Scientist: The target is an FAD-binding oxidoreductase from Colwelliaceae. What is the site like?

Colleague: It combines helix and loop residues, with several tyrosines among threonines and nonpolar side chains. The design facing it is a helical minibinder of 69 residues. All the structures and outcomes we discuss are computed, not measured.

Scientist: The target sequence is: MIVICITLWFFNFSLFDRNTLTPFISDGCSMFPDGTIKQKELWLNCCIQHDYEYWQGGTYQQKVASDQALKICVTDVGQPEIAALMMTGVSVGGTAYLPTKFRWGYGWPYPRLYGALSIEEQKKVKALQPLTLNNAID

The starting binder is: QSLLILKYILKIVRALAKKFLKKVRKRLKEAKEKGADPKEIKKLEGQIEDMEDEISDIEKLMEEADAAQ

Co-folded model of the target and the binder:
């Protein structure tokens, strides 16, 4: 009941044009460790790249590819079981439809539906992206 | 159990996705009736396809969760 009421409230704010992009910031691996106890940032860069793609949003195929790239990245640092767990988590938890700080398209006001970025939106991404992704870690 | 929590989250996400899909379908219908710019119609059609693809993936996950008992 309460969850339904909250979602209806956010839904009603939503479909009126707000094309303001916030500057890119990443908190690393949202709700998940950035590495092991001995290598505390082992897959942090994987999460930062994934956050960069999530920040700008795009099509659903781009989200699926981004989640797959996360799995590949974490597998490449030697952690295939963690990679599979992380990909499953973001596949569900990263949906554009939940108003989280880590949703697909989180740089734009909620809601941000799937869809290719327009030329104007691509210019905003270019203007507000960091010089390097590591400069945007919060 | 964690499987029950996953099923609950999947039901919420599917419901939200279907509500958004209904609104975009309505916008596409209205755009076609007005004779809107073909670029706008194509954008709306692409959004509908993306939403349908995600709903299909969600429904597959729900089926897998049901089968995992």
């Amino acid at each position: 009941m309460i969850v339904i009421c909250i979602t209806l409230w956010f839904f009603n704010f939503s479909l009126f044009d707000r094309n303001t992009l916030t500057p890119f910031i990443s908190d690393g691996c949202s709700m998940f460790p950035d590495g092991t106890i001995k290598q505390k940032e082992l897959w942090l860069n994987c999460c930062i790249q994934h956050d960069y793609e999530y920040w700008q949003g795009g099509t659903y195929q781009q989200k699926v590819a981004s989640d797959q790239a996360l799995k590949i990245c974490v597998t490449d640092v030697g952690q295939p079981e963690i990679a599979a767990l992380m990909m499953t988590g973001v596949s569900v938890g990263g949906t554009a439809y939940l108003p989280t700080k880590f949703r697909w398209g989180y740089g734009w006001p909620y809601p941000r539906l799937y869809g290719a970025l327009s030329i104007e939106e691509q210019k905003k991404v270019k203007a507000l992206q960091p010089l390097t992704l590591n400069n945007a870690i919060d | 159990q964690s499987l029950l929590i996953l099923k609950y989250i999947l039901k919420i996400v599917r419901a939200l996705a279907k509500k958004f899909l209904k609104k975009v379908r309505k916008r596409l219908k209205e755009a076609k009736e007005k004779g809107a710019d073909p670029k706008e119609i194509k954008k709306l059609e692409g959004q509908i396809e993306d939403m349908e693809d995600e709903i299909s993936d969600i429904e597959k996950l729900m089926e897998e969760a049901d089968a995992a008992q």

How do they meet?

Colleague: The binder's first helix lies along target Val92, Thr95, Tyr97 and Leu98, and reaches Pro111 and Leu113. Its second helix presents mostly polar side chains to the area around target Tyr60 and Tyr114.

Scientist: Take that as the running best. What does p.Asp50Gly do in the second helix?

Colleague: It is predicted to be harmless, with no gain, so it is not kept. Asp50 rests against target Thr59, Tyr60 and Tyr114 and hydrogen-bonds to the Tyr60 backbone. Glycine gives up nearly all of that, which suggests these contacts contribute little overall.

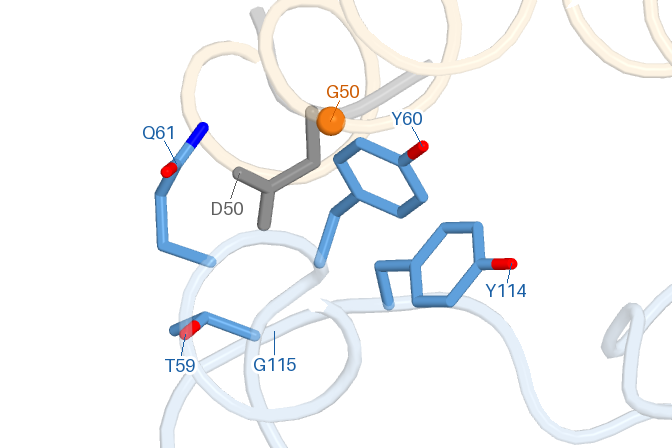
The swap p.Asp50Gly, with the old residue in gray, the new one in orange, and target Thr59, Tyr60 and Tyr114 in blue. In every panel, a dashed line is a polar contact in that particular model; the text goes by what most predictions agree on, which may be fewer bonds.

Scientist: What about p.Phe20Pro/p.Asp50Tyr?

Colleague: The pair is predicted to destabilize the complex greatly. In the first helix, Phe20 touches target Tyr97, Pro111 and Leu113, while proline reaches only Tyr97. Tyr50 adds contact with target Gln61 and Gly115 but loses the backbone hydrogen bond. Proline may also disturb the helix, though this design cannot separate the swaps.

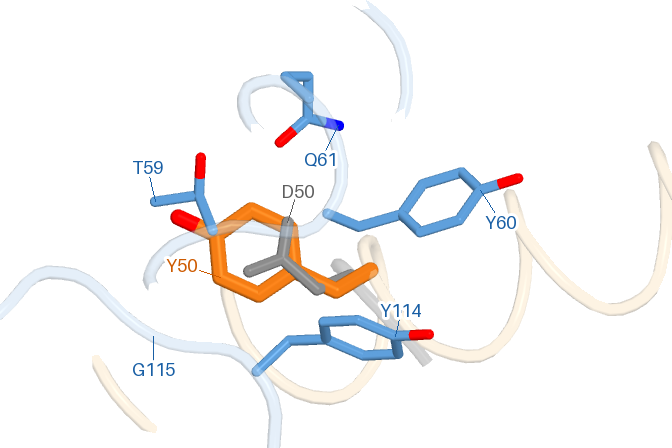
The swap p.Asp50Tyr beside target Thr59, Tyr60, Gln61, Tyr114 and Gly115.

Scientist: And p.Leu6Tyr/p.Ile9Leu, early in the first helix?

Colleague: Together they are predicted to stabilize the complex, and this design becomes the running best. Tyr6 keeps leucine's contact with target Val92 and extends to Thr88. Leu9 settles against Val92, which isoleucine only grazes, and binder Leu16 gains target Leu98. Fuller coverage of this patch may explain the gain, but neither swap can be credited alone.

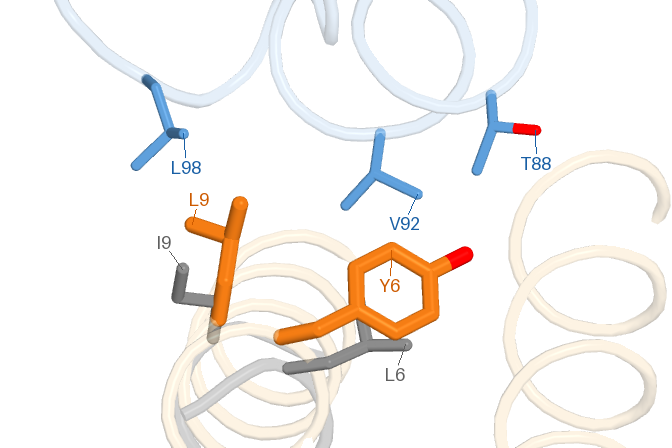
The swaps p.Leu6Tyr/p.Ile9Leu with target Thr88, Val92 and Leu98.

Scientist: How does p.Phe20Leu fare?

Colleague: It is predicted to be very harmful. Leucine keeps target Tyr97 but loses Pro111 and Leu113. Since it is nonpolar and comfortable in a helix, the likely problem is shape: it lacks the broad ring that spans these loop residues.

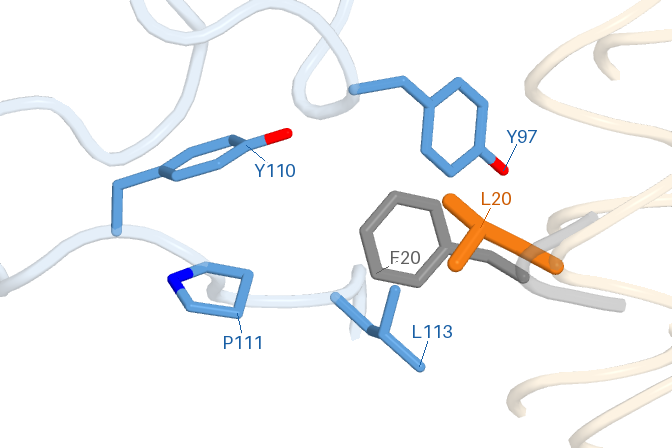
The swap p.Phe20Leu among target Tyr97, Tyr110, Pro111 and Leu113.

Scientist: What happens with p.Asp53Asn?

Colleague: The predicted effect is neutral, so Asp53 stays. In the running best it lies against target Tyr60 and hydrogen-bonds to Gln61. Asparagine retains only the Tyr60 contact, so neither that bond nor the charge seems important here.

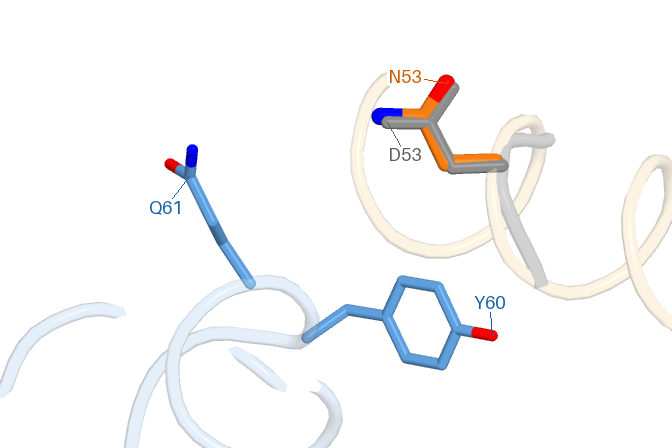
The swap p.Asp53Asn next to target Tyr60 and Gln61.

Scientist: One helical turn along, what about p.Asp57Ile?

Colleague: That is predicted to destabilize the complex. Asp57 both touches and hydrogen-bonds to target Tyr60. Isoleucine cannot make that bond and hardly reaches the residue, suggesting that Tyr60 is better served by a polar partner here.

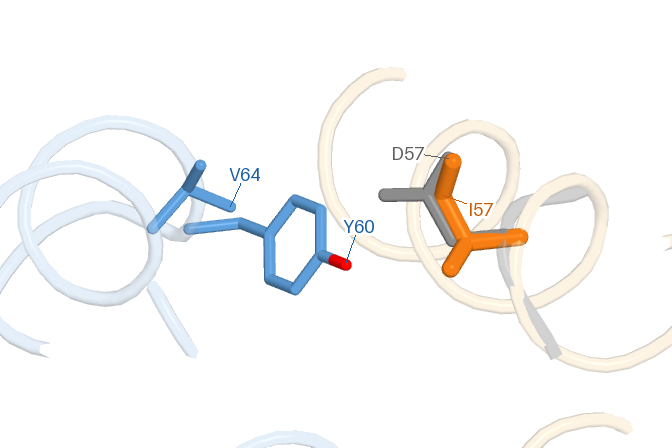
The swap p.Asp57Ile with target Tyr60 and Val64.

Scientist: And p.Ala17Pro/p.Glu54Lys?

Colleague: This design is predicted to be severely harmful. Ala17 sits against target Tyr97, while Glu54 nestles among target Tyr60, Tyr97 and Tyr114 and hydrogen-bonds to Thr95, Tyr97 and Tyr114. The variant cannot be placed reliably, so its contacts are unknown. A proline within the helix, the charge reversal, or both could be responsible.

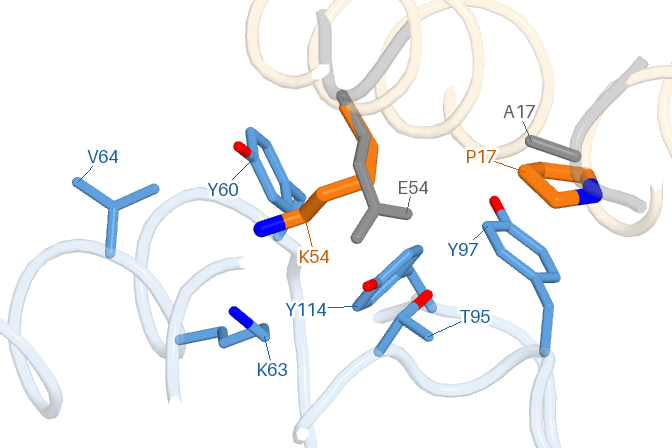
The p.Ala17Pro/p.Glu54Lys variant laid onto the earlier design's pose, with target Tyr60, Thr95, Tyr97 and Tyr114.

Scientist: What does p.Phe20Gln do?

Colleague: It is predicted to destabilize the complex strongly. Like leucine, glutamine holds on to target Tyr97 and loses Pro111 and Leu113. Polar and nonpolar replacements thus share the same deficit, which points to the reach of the aromatic ring.

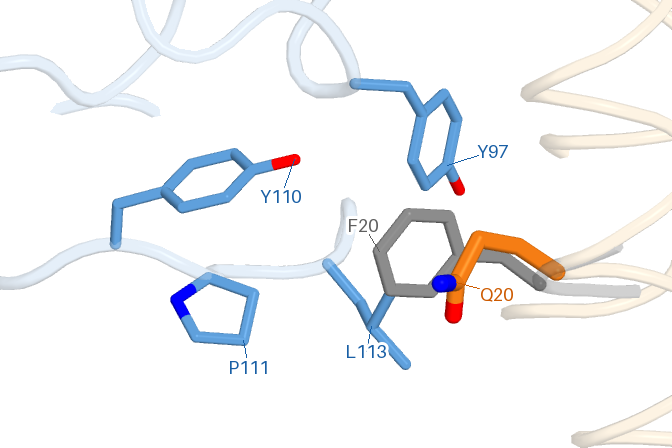
The swap p.Phe20Gln facing target Tyr97, Tyr110, Pro111 and Leu113.

Scientist: How about p.Glu54Ile?

Colleague: The swap is predicted to be very harmful. Isoleucine still touches the same target tyrosines, but all of glutamate's hydrogen bonds disappear. Binder Asp50 and Asp53 also lose their packing against target Tyr60. Filling the space is apparently not enough when the surrounding hydroxyl groups need a partner.

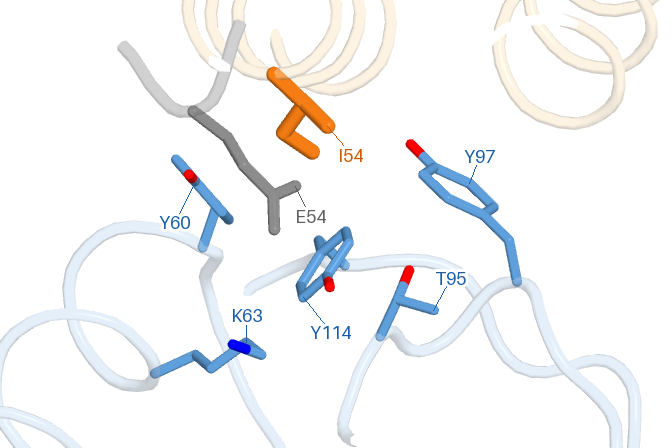
The swap p.Glu54Ile amid target Tyr60, Lys63, Thr95, Tyr97 and Tyr114.

Scientist: And p.Glu54Arg?

Colleague: Arginine is also predicted to destabilize the complex greatly. It touches target Tyr60 and Tyr97 but loses Tyr114 and the hydrogen bonds, and contacts shift elsewhere, with binder Tyr6 leaving target Thr88. A long, positive hydrogen-bond donor is probably a poor substitute for a negative acceptor.

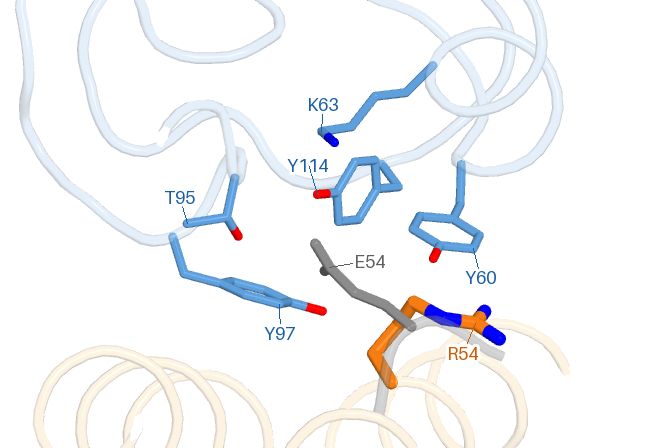
The swap p.Glu54Arg with target Tyr60, Lys63, Thr95, Tyr97 and Tyr114.

Scientist: What about p.Leu61Lys, late in the second helix?

Colleague: It is predicted to be helpful and joins the running best. Leu61 only brushes target Val92, whereas lysine lies against it, and binder Gln47 gains contact with target Leu113. Lysine's hydrocarbon stem may cover the valine while its charged tip stays in water. No salt bridge appears for it.

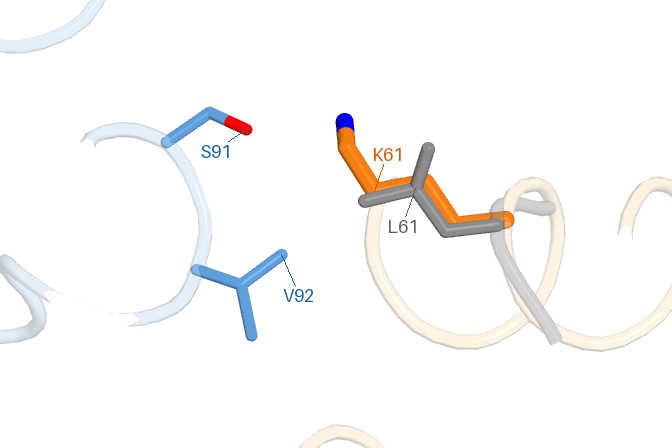
The swap p.Leu61Lys near target Ser91 and Val92.

Scientist: What does p.Glu54Gln do to that design?

Colleague: It is predicted to be highly harmful. Glutamine preserves the packing and the hydrogen bonds to target Tyr97 and Tyr114, but loses the bond to Thr95. Binder Val13 also loses target Leu98. With the shape so similar, the result suggests that the negative charge, the Thr95 bond, or both matter greatly.

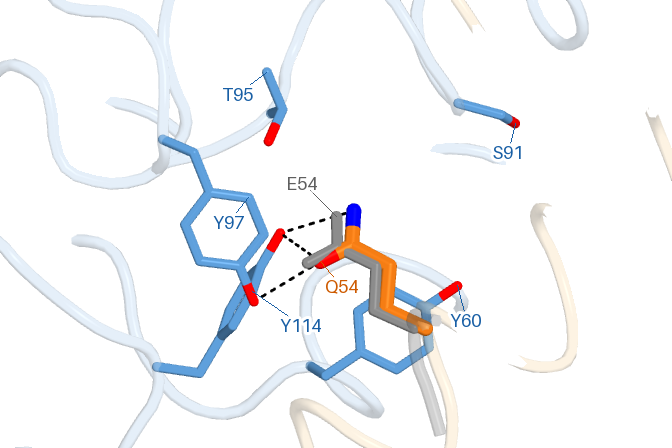
The swap p.Glu54Gln beside target Tyr60, Thr95, Tyr97 and Tyr114.

Scientist: How does p.Gln47Arg compare?

Colleague: Predicted stability is about the same, so Gln47 remains. Both residues touch target Leu113 and hydrogen-bond to the Tyr114 backbone. Arginine adds a salt bridge to target Asp17, but the cost of pulling charges away from water may cancel the benefit.

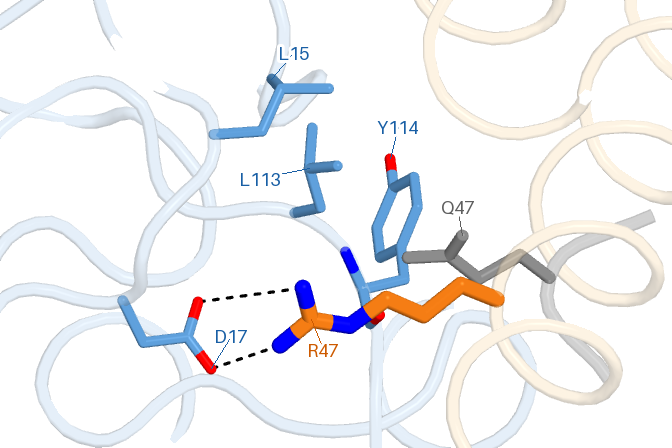
The swap p.Gln47Arg with target Leu15, Asp17, Leu113 and Tyr114.

Scientist: And p.Glu54Ile, now with Lys61 present?

Colleague: Again it is predicted to destabilize the complex sharply. Isoleucine touches target Tyr60 and Tyr114, makes no hydrogen bonds, and this time loses Tyr97 as well. Lys61 does not appear to compensate.

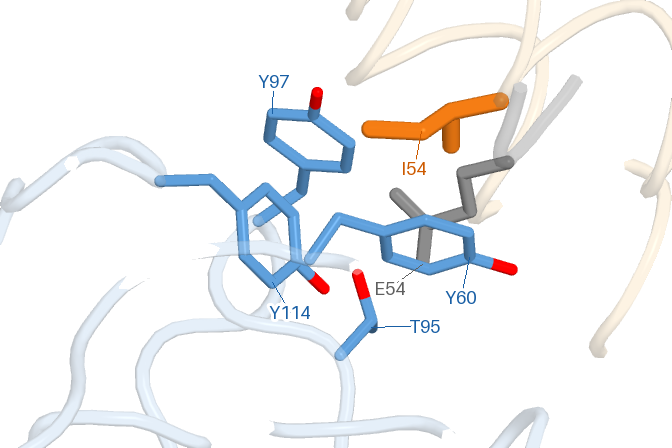
The swap p.Glu54Ile among target Tyr60, Thr95, Tyr97 and Tyr114.

Scientist: Back in the first helix, what about p.Leu10Phe?

Colleague: That is predicted to be very harmful. Either residue contacts target Val92, but with phenylalanine, binder Tyr6 loses Val92 while binder Val13 gains it. The larger ring may crowd its neighbors, although the contacts alone do not explain so large a loss.

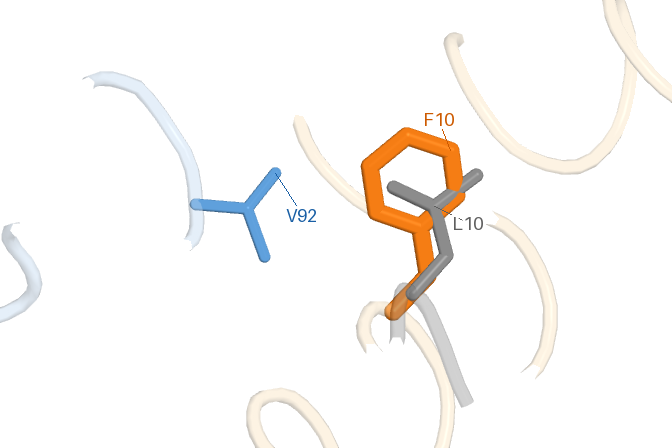
The swap p.Leu10Phe beside target Val92.

Scientist: What happens with p.Met51Ala?

Colleague: It is predicted to stabilize the complex and is carried forward. Met51, in the second helix, lies against target Tyr97 and Leu113, while alanine scarcely reaches Tyr97. Binder Asp50 regains its hydrogen bond to the target Tyr60 backbone, and Glu54 loses its bond to Tyr97. Removing bulk may let the helix settle differently, but the contacts give no clear explanation.

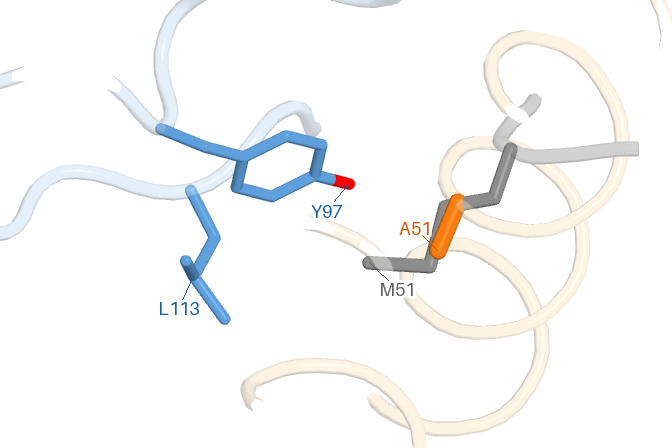
The swap p.Met51Ala with target Tyr97 and Leu113.

Scientist: And p.Val13Phe/p.Glu54Leu?

Colleague: The combination is predicted to be severely harmful. In the running best, Val13 touches target Thr95, and Glu54 hydrogen-bonds to Thr95 and Tyr114. No trustworthy arrangement emerges for the variant. The loss fits the other Glu54 replacements, but the bulk of Phe13 could contribute too.

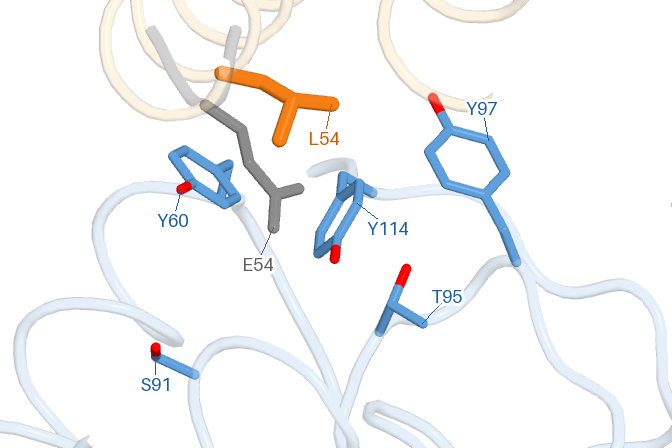
The swap p.Glu54Leu with target Tyr60, Thr95, Tyr97 and Tyr114.

Scientist: What does p.Ile12Ala do?

Colleague: It is predicted to be harmless, and the running best is unchanged. Ile12 only skims target Leu98. Alanine has no consistent target contact, while binder Val13 picks up Leu98. Position 12 seems peripheral.

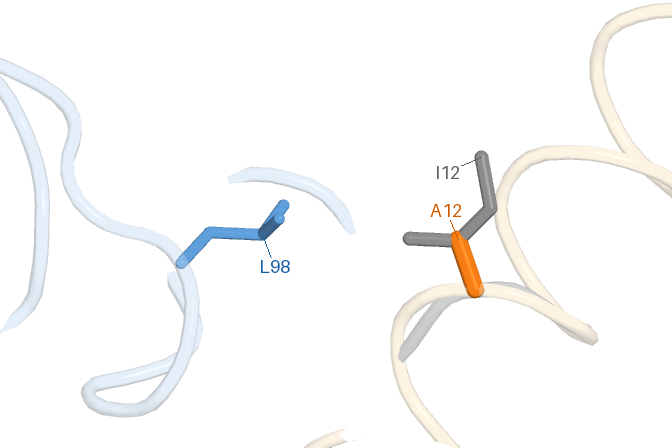
The swap p.Ile12Ala near target Leu98.

Scientist: How about p.Leu16Phe/p.Phe20Trp?

Colleague: The pair is predicted to be neutral and is not kept. Phe16 touches target Tyr97 and Leu98, as leucine does. Trp20 preserves the contacts with target Tyr97, Pro111 and Leu113 and adds a hydrogen bond to Tyr110. That fits a preference for an aromatic ring at position 20, though the swaps could be offsetting each other.

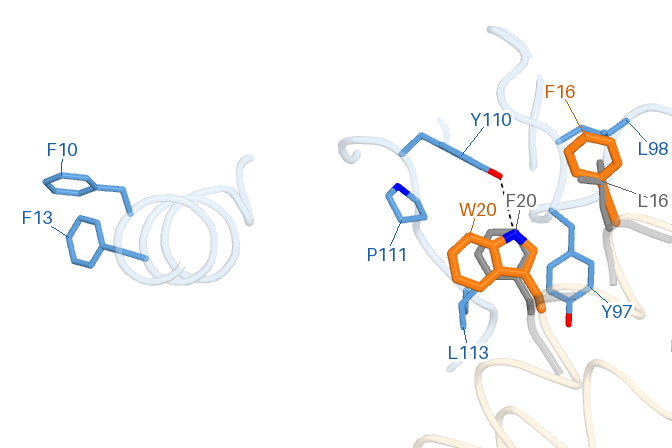
The swaps p.Leu16Phe/p.Phe20Trp with target Tyr97, Leu98, Tyr110, Pro111 and Leu113.

Scientist: Which design is best overall?

Colleague: The one carrying p.Leu6Tyr/p.Ile9Leu/p.Met51Ala/p.Leu61Lys. It is predicted to form a far more stable complex than the starting design, and its interface is modelled with confidence.

Its sequence is: QSLLIYKYLLKIVRALAKKFLKKVRKRLKEAKEKGADPKEIKKLEGQIEDAEDEISDIEKKMEEADAAQ

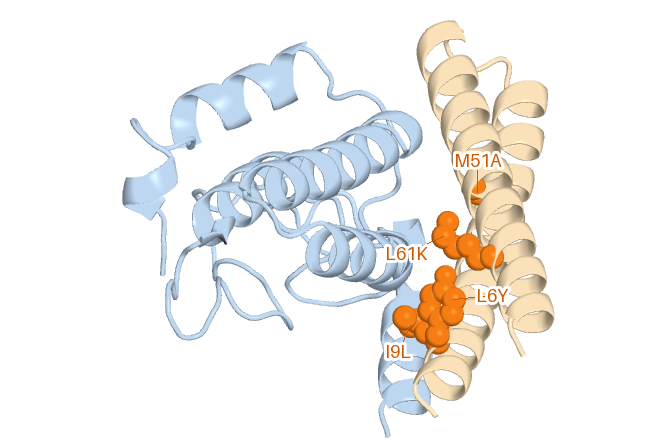
The whole final complex, with the target in pale blue, the binder in pale orange, and side chains that differ from the start as orange spheres.

Scientist: So what does this target want from a binder?

Colleague: Above all, the predictions favor glutamate at binder position 54, set among the target's tyrosines and hydrogen-bonded to Thr95 and Tyr114, and an aromatic ring at position 20 that spans target Tyr97, Pro111 and Leu113. They also favor a hydrogen-bonding partner for target Tyr60 at position 57, such as aspartate.

Around target Val92, they favor binder Tyr6 and Leu9 as a pair, leucine at 10 and lysine at 61. At position 51, small alanine is preferred to methionine. Positions 12, 47, 50 and 53 each tolerate a swap, and an extra polar contact does not guarantee a gain.

They argue against replacing Glu54, even with glutamine, and against a nonaromatic residue at 20, phenylalanine at 10 or isoleucine at 57. Proline within the first helix also looks risky, though it appears only alongside other swaps.